# Mutating a minibinder against an HTH gntR-type domain-containing protein

The target is an HTH gntR-type domain-containing protein.

Target sequence: MDFKTNKPIYQQIVDFCFSKILTHEWTADERIVSVRELSTQLAVNSRTVLKAYEYLQAEDIIYPERGMGFYLSKDAMKKVMKIQKKEFFENQLADLFNIMDLLGISMDEITERYNKLKNSSS

Starting minibinder sequence: SMNPLEERLDSLIDRYDDAMDNGGDLSDLKREARQLRRDAINDPDQPAIEETLNILDALGEAYDKADDDAASQ

Folding the sequences together gives this model.
């Protein structure tokens, strides 16, 4: 049985970066914080940040610029949205359906609650 | 940790980061990385040290490629 537990710390740092991209706090073709700066900001080991940045670079989400540090790629938003949507449908939604089955919660109840929330919060 | 090889690795990470952020050449750092990899062969922490060195290699190659593309383009 595959349990959805806490991710490795480097993956949590990747998710932090994804959040900065999705909220537009990091802007395409602009410099992002260095490994040292983020390590200090998050109070995590630089090796862990380094691993997170290597992942982002390998996915072409960030790129190095000589003498300028790392920059956010032009296509970063599109790539991050694709990754995050896949994660949502394959893992988060799957976990939700499993819990609904265990608790006997129907899609009709979910739809009703969603519509109620959407009308009250928007 | 108090492992001297891991202290050297942390220093190397900082200097890589500084070089990439400030336009430094990576050649001497890559030489140091190769020496550290050799020195760590029989160390109990070798797998973790090698993983980090492989990450530095990957980022360093991307950095060097960006420099070459800028010079060539």
């Amino acid at each position: 049985m595959d349990f959805k537990t806490n991710k490795p710390i480097y993956q949590q740092i990747v998710d932090f970066c994804f959040s900065k991209i999705l909220t537009h706090e990091w802007t395409a073709d602009e410099r992002i914080v260095s490994v040292r700066e983020l390590s200090t900001q998050l109070a995590v080991n630089s090796r862990t940040v380094l691993k997170a940045y290597e992942y982002l670079q390998a996915e072409d989400i960030i790129y190095p610029e000589r003498g300028m540090g790392f920059y956010l790629s032009k296509d970063a938003m599109k790539k991050v949205m694709k990754i995050q949507k896949k994660e949502f449908f394959e893992n988060q939604l799957a976990d939700l359906f499993n819990i609904m089955d265990l608790l006997g919660i129907s899609m009709d109840e979910i739809t009703e609650r969603y519509n109620k929330l959407k009308n009250s919060s928007s | 940790s108090m492992n001297p090889l891991e202290e050297r690795l942390d220093s190397l990470i900082d200097r890589y980061d500084d070089a990439m952020d400030n336009g430094g050449d990576l050649s001497d750092l890559k030489r140091e990385a190769r020496q550290l990899r050799r020195d760590a062969i029989n160390d109990p922490d070798q797998p973790a040290i090698e993983e980090t060195l492989n990450i530095l290699d990957a980022l360093g190659e991307a950095y060097d490629k960006a420099d070459d593309d800028a010079a060539s383009q």

Every structure and outcome described here comes from a computational prediction of the interface, and none has been measured in an experiment.

1. The first candidate puts serine in place of the binder's Leu56, and the calculation strongly disfavors it relative to the starting design. Leu56, on helix 3, rests against the target's Leu50. With serine there, the binder cannot be placed reliably on the target. A small polar side chain is probably a poor substitute in this hydrophobic contact, and it may also support the binder's own fold less well.

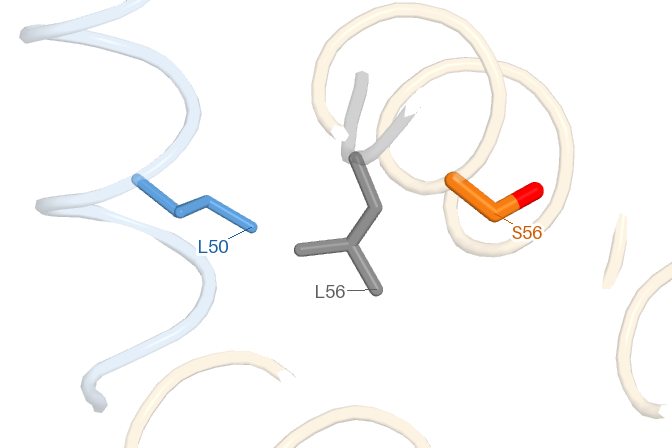
Serine in place of Leu56, overlaid on the earlier pose, with the old side chain in gray, the new one in orange and the target's Leu50 in blue. Here and below, any dashes link polar atoms that lie close in one sampled model; the text counts only contacts that most of the models share.

2. With glutamate in place of the binder's Asp67, the calculation shows no real preference. Either acid at this helix 3 position lies against the target's Arg66 and forms a salt bridge with it. The extra methylene group preserves the charge pairing without adding anything evident, so the starting design stays.

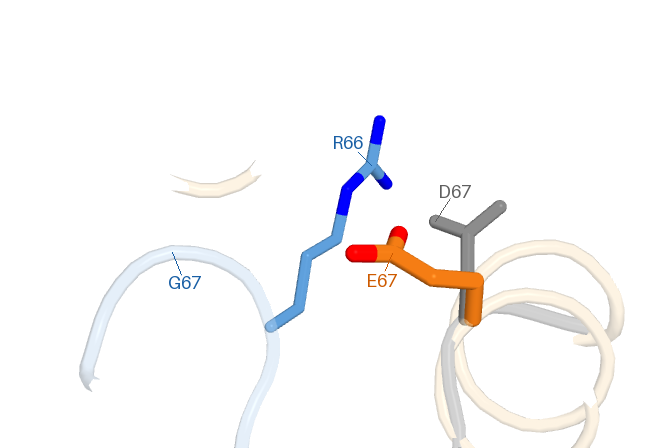
Glutamate in place of Asp67, beside the target's Arg66 and Gly67.

3. Aspartate in place of Gly23, together with tyrosine in place of Leu59, is disfavored. The binder's Gly23 sits in a loop and only grazes the target's Gly67, while Leu59 on helix 3 nestles among the target's Leu50, Glu54, Gln57 and Phe70. The candidate has no dependable docked structure. Tyrosine could crowd that site, or the loop could need glycine's flexibility, but the two effects cannot be separated here.

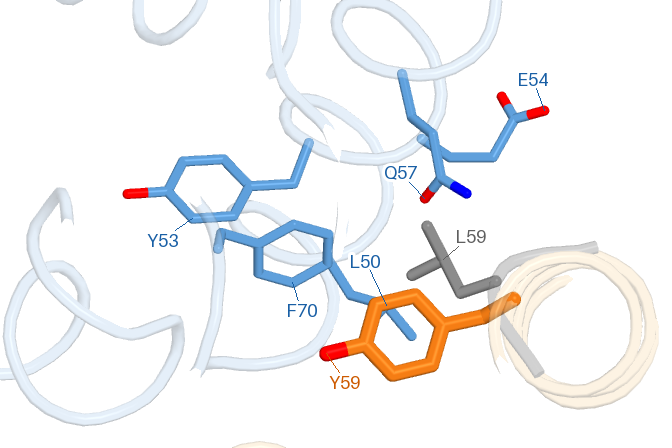
Tyrosine in place of Leu59, with the target's Leu50, Tyr53, Glu54, Gln57 and Phe70.

4. This candidate has methionine in place of Asp21 and glutamate in place of Asp67, and it is favored by the calculation. On the binder's helix 1, position 21 trades a salt bridge to the target's Arg31 for packing against Arg31 and Ser34. Glu67 still touches the target's Arg66, though without the salt bridge. Because glutamate alone makes little difference in candidate 2, methionine is the likelier source of the gain, perhaps because its flexible chain can settle along the target's surface. Both mutations are carried forward.

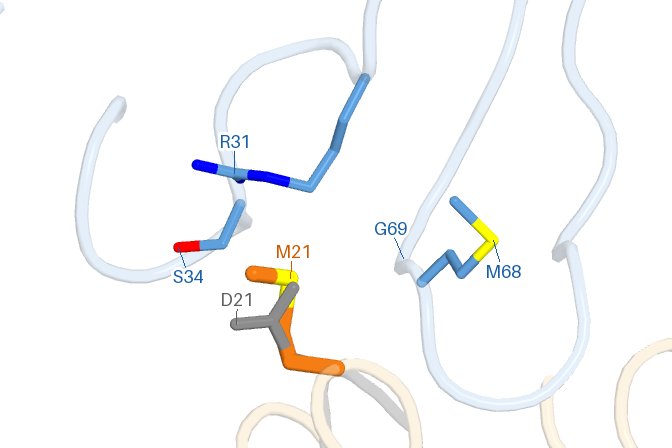
Methionine in place of Asp21, near the target's Arg31, Ser34, Met68 and Gly69.

5. Arginine in place of Asp14, on the binder's helix 1, is disfavored relative to the best design so far. The aspartate forms a salt bridge with the target's Arg36, whereas arginine merely lies against that residue, bringing like charges together. The binder's Asp17 also loses its hydrogen bond to the target's Ser34. The charge reversal plausibly accounts for the setback.

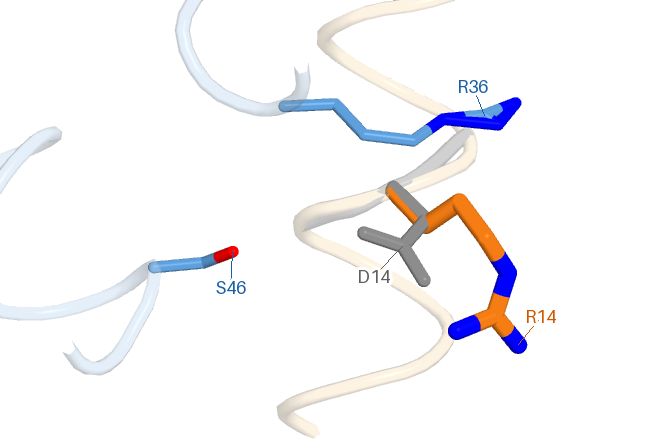
Arginine in place of Asp14, with the target's Arg36 and Ser46.

6. Lysine in place of Asp17 comes with valine in place of Leu59, and the calculation heavily disfavors the pair. Asp17, on the binder's helix 1, hydrogen bonds to the target's Ser34 and to the backbone of Val35 and Arg36, and it also touches Val35. A carboxylate can accept hydrogen bonds from backbone amides, which lysine's ammonium group cannot do. Valine, meanwhile, may be too short to fill the space Leu59 occupies. Either could contribute, but no reliable complex emerges to inspect.

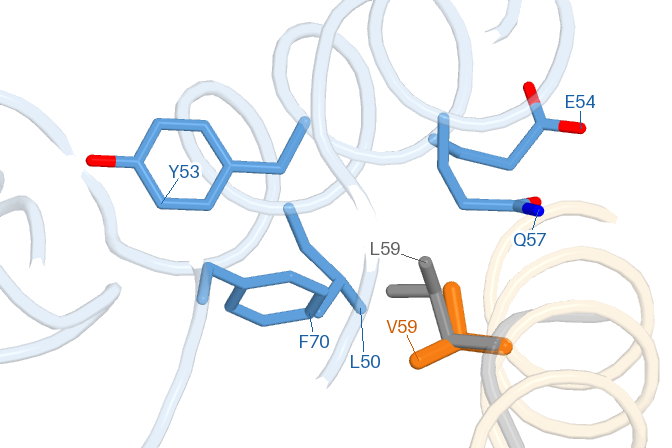
Valine in place of Leu59, overlaid on the earlier pose among the target's Leu50, Tyr53, Glu54, Gln57 and Phe70.

7. A candidate with tyrosine in place of both Leu59 and Glu67 is disfavored. The binder's Tyr59 keeps contact with the target's Leu50 and Phe70 but loses Glu54 and Gln57, and Tyr67 gives up the target's Arg66 without finding a steady partner. Other contacts shift around the target's Ser46 and Arg47. This suggests that the binder sits a little differently, possibly to accommodate the ring at position 59, although neither mutation is isolated.

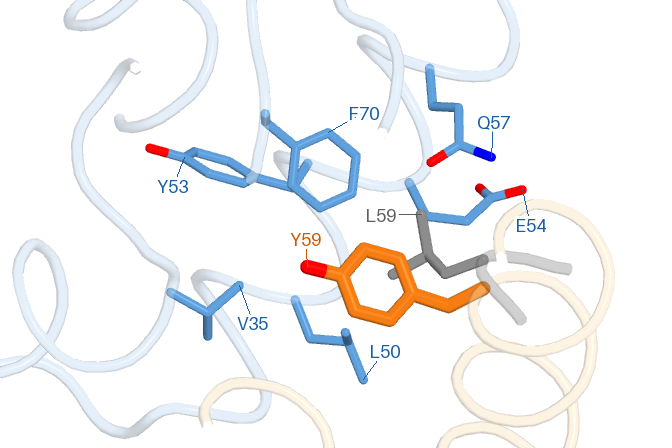
Tyrosine in place of Leu59, shown with the target's Val35, Leu50, Tyr53, Glu54, Gln57 and Phe70.

8. Tyrosine in place of Asp17 and leucine in place of Asn22, both on the binder's helix 1, are together strongly disfavored. The prediction gives no trustworthy arrangement of the two proteins. Asn22 only brushes the target's Gly67, so suspicion falls mainly on the loss of Asp17, whose hydrogen bonds a bulky aromatic side chain is unlikely to reproduce. An effect of the leucine cannot be excluded.

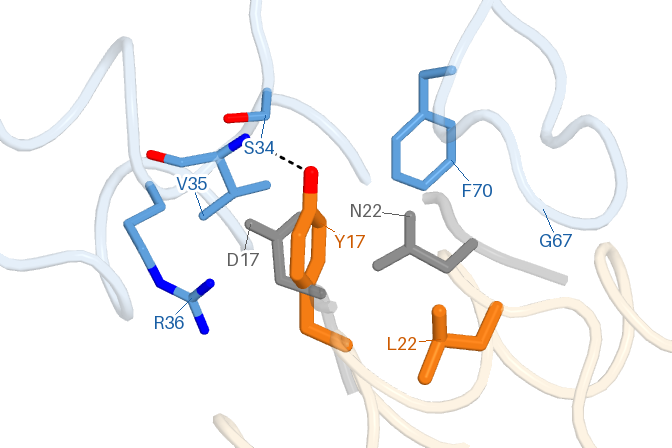
Tyrosine in place of Asp17 and leucine in place of Asn22, with the target's Ser34, Val35, Arg36, Gly67 and Phe70.

9. With tyrosine in place of both Asp10 and Glu51, the binder is disfavored by a wide margin. Asp10 on helix 1 forms a salt bridge with the target's Arg47, as Glu51 on helix 3 does with the target's Lys51. Both rings find partners: Tyr10 touches the target's Asn45 and Arg47 and hydrogen bonds to Asn45, while Tyr51 touches and hydrogen bonds to Lys51. The binder's Glu6, however, loses its hold on Arg47. The new contacts apparently fail to make up for the lost charge pairing on this basic surface.

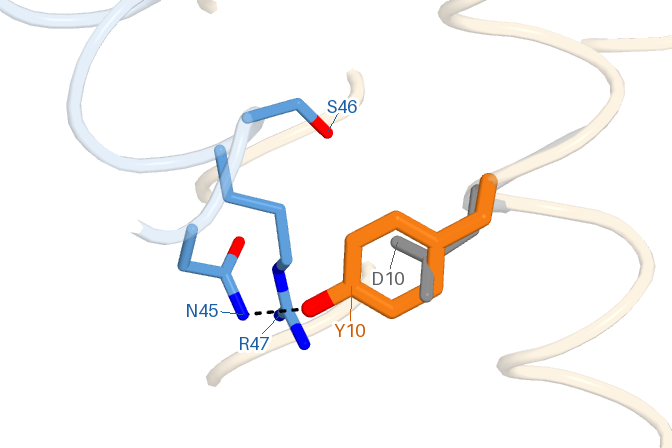
Tyrosine in place of Asp10, next to the target's Asn45, Ser46 and Arg47.

10. Phenylalanine in place of the binder's Glu67 is neither favored nor disfavored. The ring leans on the target's Arg66, as the glutamate does. Taken with candidate 2, this suggests a tolerant position where negative charge matters little. The best design so far keeps Glu67.

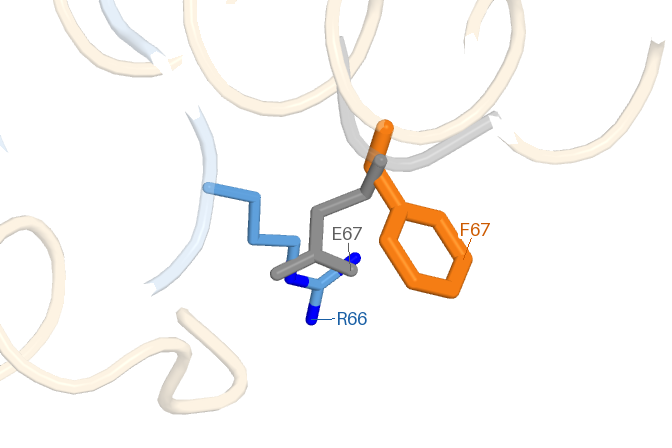
Phenylalanine in place of Glu67, beside the target's Arg66.

11. Next comes phenylalanine in place of the binder's Leu59, which the calculation disfavors. The ring retains the target's Leu50, Glu54, Gln57 and Phe70 as neighbors and also reaches Tyr53. Elsewhere, hydrogen bonds appear to the target's Ser46 and Gly67, while one to Arg47 disappears. These contacts do not explain the outcome by themselves. Since every candidate that replaces Leu59 fares worse, leucine's size and shape probably suit the site.

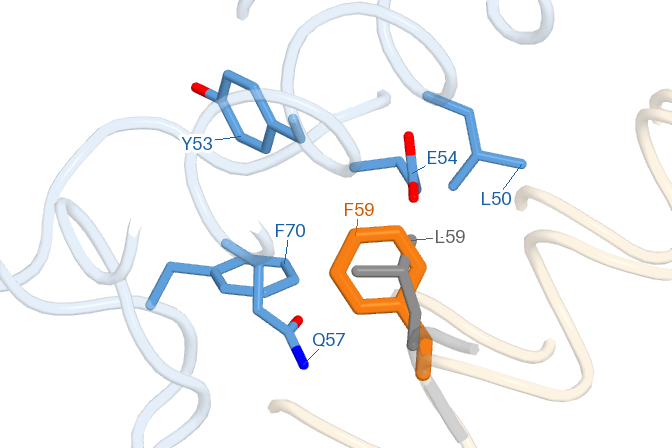
Phenylalanine in place of Leu59, among the target's Leu50, Tyr53, Glu54, Gln57 and Phe70.

12. Isoleucine in place of Tyr63, on the binder's helix 3, is favored and joins the best design so far. The tyrosine touches the target's Pro64, yet isoleucine makes no lasting contact with the target. The gains appear on helix 1, where Asp10, Ile13 and Tyr16 now nestle against the target's Arg47, Ser46 and Leu50, respectively. Meanwhile, the binder's Ile55 leaves the target's Leu50 and Glu54, and Glu6 loses a backbone hydrogen bond to Arg47. The benefit seems indirect: removing the large ring may let helix 1 seat more closely.

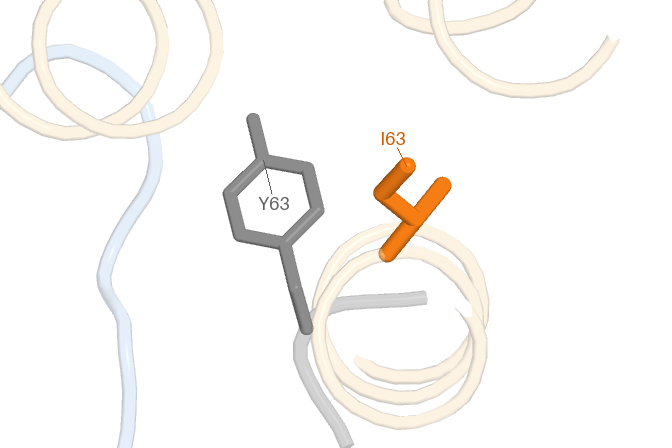
Isoleucine in place of Tyr63, with the old binder overlaid on the new pose and no target residue near enough to be drawn.

13. Lysine in place of the binder's Asp17, this time alone, is strongly disfavored by the calculation. In the best design so far, the aspartate fits against the target's Ser34 and Val35, with hydrogen bonds to Ser34 and the backbone of Val35 and Arg36. With lysine, the binder's position becomes uncertain. This isolates what candidates 6 and 8 suggest: Asp17 appears to be an anchor that depends on a short side chain able to accept hydrogen bonds.

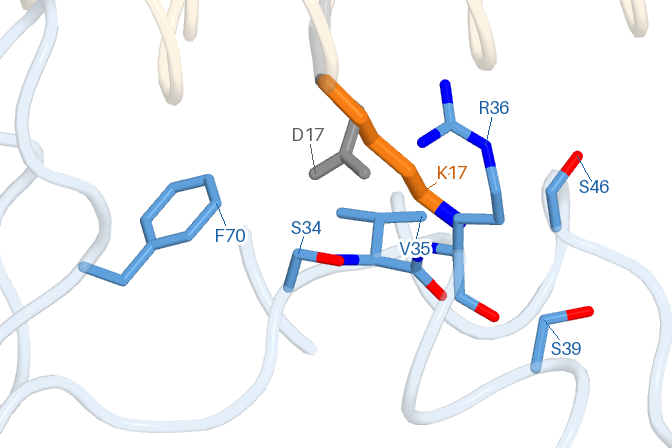
Lysine in place of Asp17, overlaid on the earlier pose near the target's Ser34, Val35, Arg36, Ser39, Ser46 and Phe70.

14. Threonine in place of Asn22, combined with tyrosine in place of Glu51, is disfavored. The binder's position 22 stays at the fringe of the target's Gly67, while position 51 exchanges its salt bridge with the target's Lys51 for contact with Arg47. New contacts form at the target's Pro64 and Arg66, but the binder's Ala19 loses its backbone hydrogen bond with Gly67, and Met21 parts from the target's Arg31. As in candidate 9, the missing salt bridge is a plausible but unproven cause.

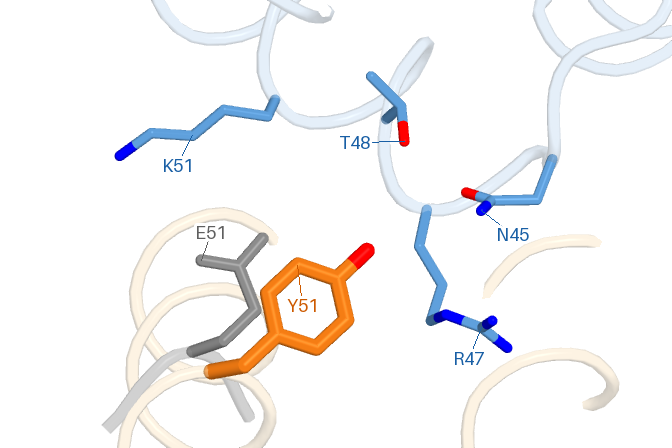
Tyrosine in place of Glu51, with the target's Asn45, Arg47, Thr48 and Lys51.

15. This candidate carries histidine in place of Glu6 and tyrosine in place of Met21, and the calculation sharply disfavors it. On the binder's helix 1, histidine still touches the target's Arg47 but lacks a complementary negative charge. Tyr21 keeps the target's Arg31 and Ser34, reaches Met68, Gly69 and Phe70, and hydrogen bonds to the backbone of Ile32 and Ser34. However, the binder's Ala19 and Lys65 lose contacts with the target's Gly67 and Pro64, and the binder's Asp69 approaches the target's similarly charged Glu65. Such costs may outweigh a richer local fit, though neither mutation can be singled out.

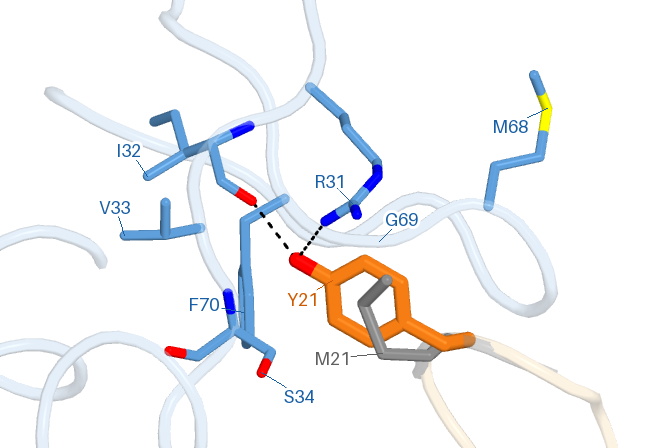
Tyrosine in place of Met21, with the target's Arg31 through Ser34 and Met68 through Phe70.

16. Leucine in place of Met20, on the binder's helix 1, is strongly disfavored. Methionine lies against the target's Pro64, Arg66 and Phe70, while its backbone hydrogen bonds with that of Gly67, Met68 and Gly69. Leucine keeps Pro64 and Phe70 and swaps Arg66 for Glu65 and Gly69, but loses the hydrogen bond to Gly69. The binder's Ala19 also loses its bond to Gly67, and Met21 and Glu61 slip off the target's Arg31 and Glu54. Leucine's shape may disturb the backbone pairing with this loop.

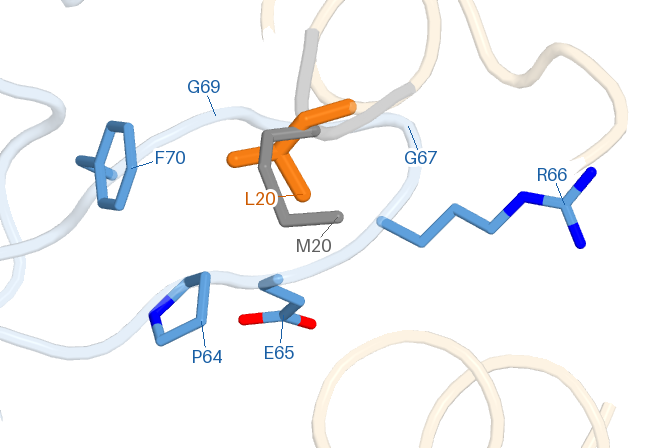
Leucine in place of Met20, near the target's Pro64, Glu65, Arg66, Gly67, Gly69 and Phe70.

17. With valine in place of the binder's Tyr16, the candidate is heavily disfavored. The tyrosine extends from helix 1 to the target's Leu50 and Phe70, and without it the prediction fails to settle on a convincing complex. Valine is hydrophobic but probably too short to cover the same patch. Its weaker tendency to form helices could add to the cost.

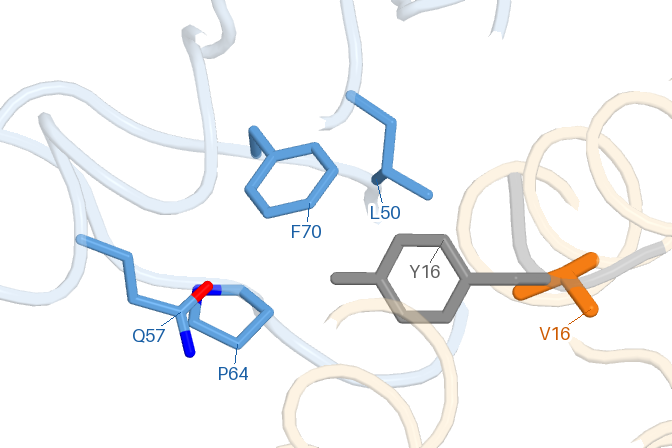
Valine in place of Tyr16, with the target's Leu50, Gln57, Pro64 and Phe70.

18. Valine in place of the binder's Met20 is favored by the calculation and is kept. It fits against the target's Pro64, Gly69 and Phe70 while preserving the backbone hydrogen bonds with Gly67, Met68 and Gly69. The binder's Tyr16 also gains a hydrogen bond to the target's Gln57. Hydrophobicity alone cannot explain the contrast with leucine. Perhaps compact valine and flexible methionine both leave room for the backbones to meet, whereas leucine, which branches farther out, gets in the way.

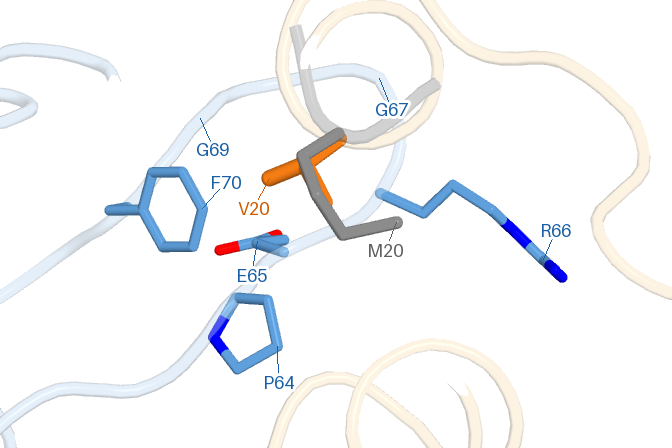
Valine in place of Met20, near the target's Pro64, Glu65, Arg66, Gly67, Gly69 and Phe70.

Candidate 18 is the best design overall. It carries valine in place of Met20, methionine in place of Asp21, isoleucine in place of Tyr63 and glutamate in place of Asp67. The calculation strongly favors it over the starting design and predicts its interface with confidence.

Final sequence: SMNPLEERLDSLIDRYDDAVMNGGDLSDLKREARQLRRDAINDPDQPAIEETLNILDALGEAIDKAEDDAASQ

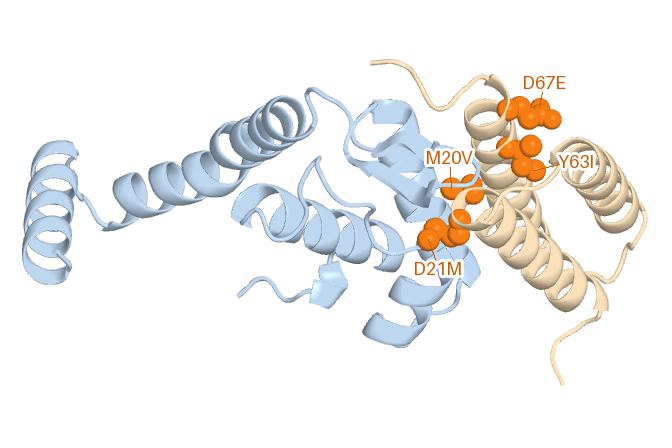
The whole final complex, with the target in pale blue, the binder in pale orange and the side chains that differ from the start as orange spheres.

Against this target, the predictions favor a binder whose helix 1 combines precise hydrogen bonding with well-fitted hydrophobic side chains. Position 17 calls for aspartate, facing the target's Ser34 and the backbone of Val35 and Arg36. Tyrosine at position 16 covers the target's Leu50 and Phe70. At position 20, compact valine is preferred, with the backbone paired to the target's Gly67 to Gly69 loop, and flexible methionine suits position 21.

On helix 3, the predictions favor leucine at positions 56 and 59, and isoleucine over tyrosine at 63, while position 67 tolerates either acid or phenylalanine. They also favor keeping acids at binder positions 10, 14 and 51, near the target's Arg47, Arg36 and Lys51, although the evidence for 10 and 51 comes only from paired mutations.

The changes to avoid are positive charge at binder positions 14 and 17, small side chains at 16 and 56, leucine at 20 and aromatic rings at 59. A larger side chain that touches more of the target is not expected to bind better for that reason alone, especially if salt bridges or backbone hydrogen bonds are lost along the way.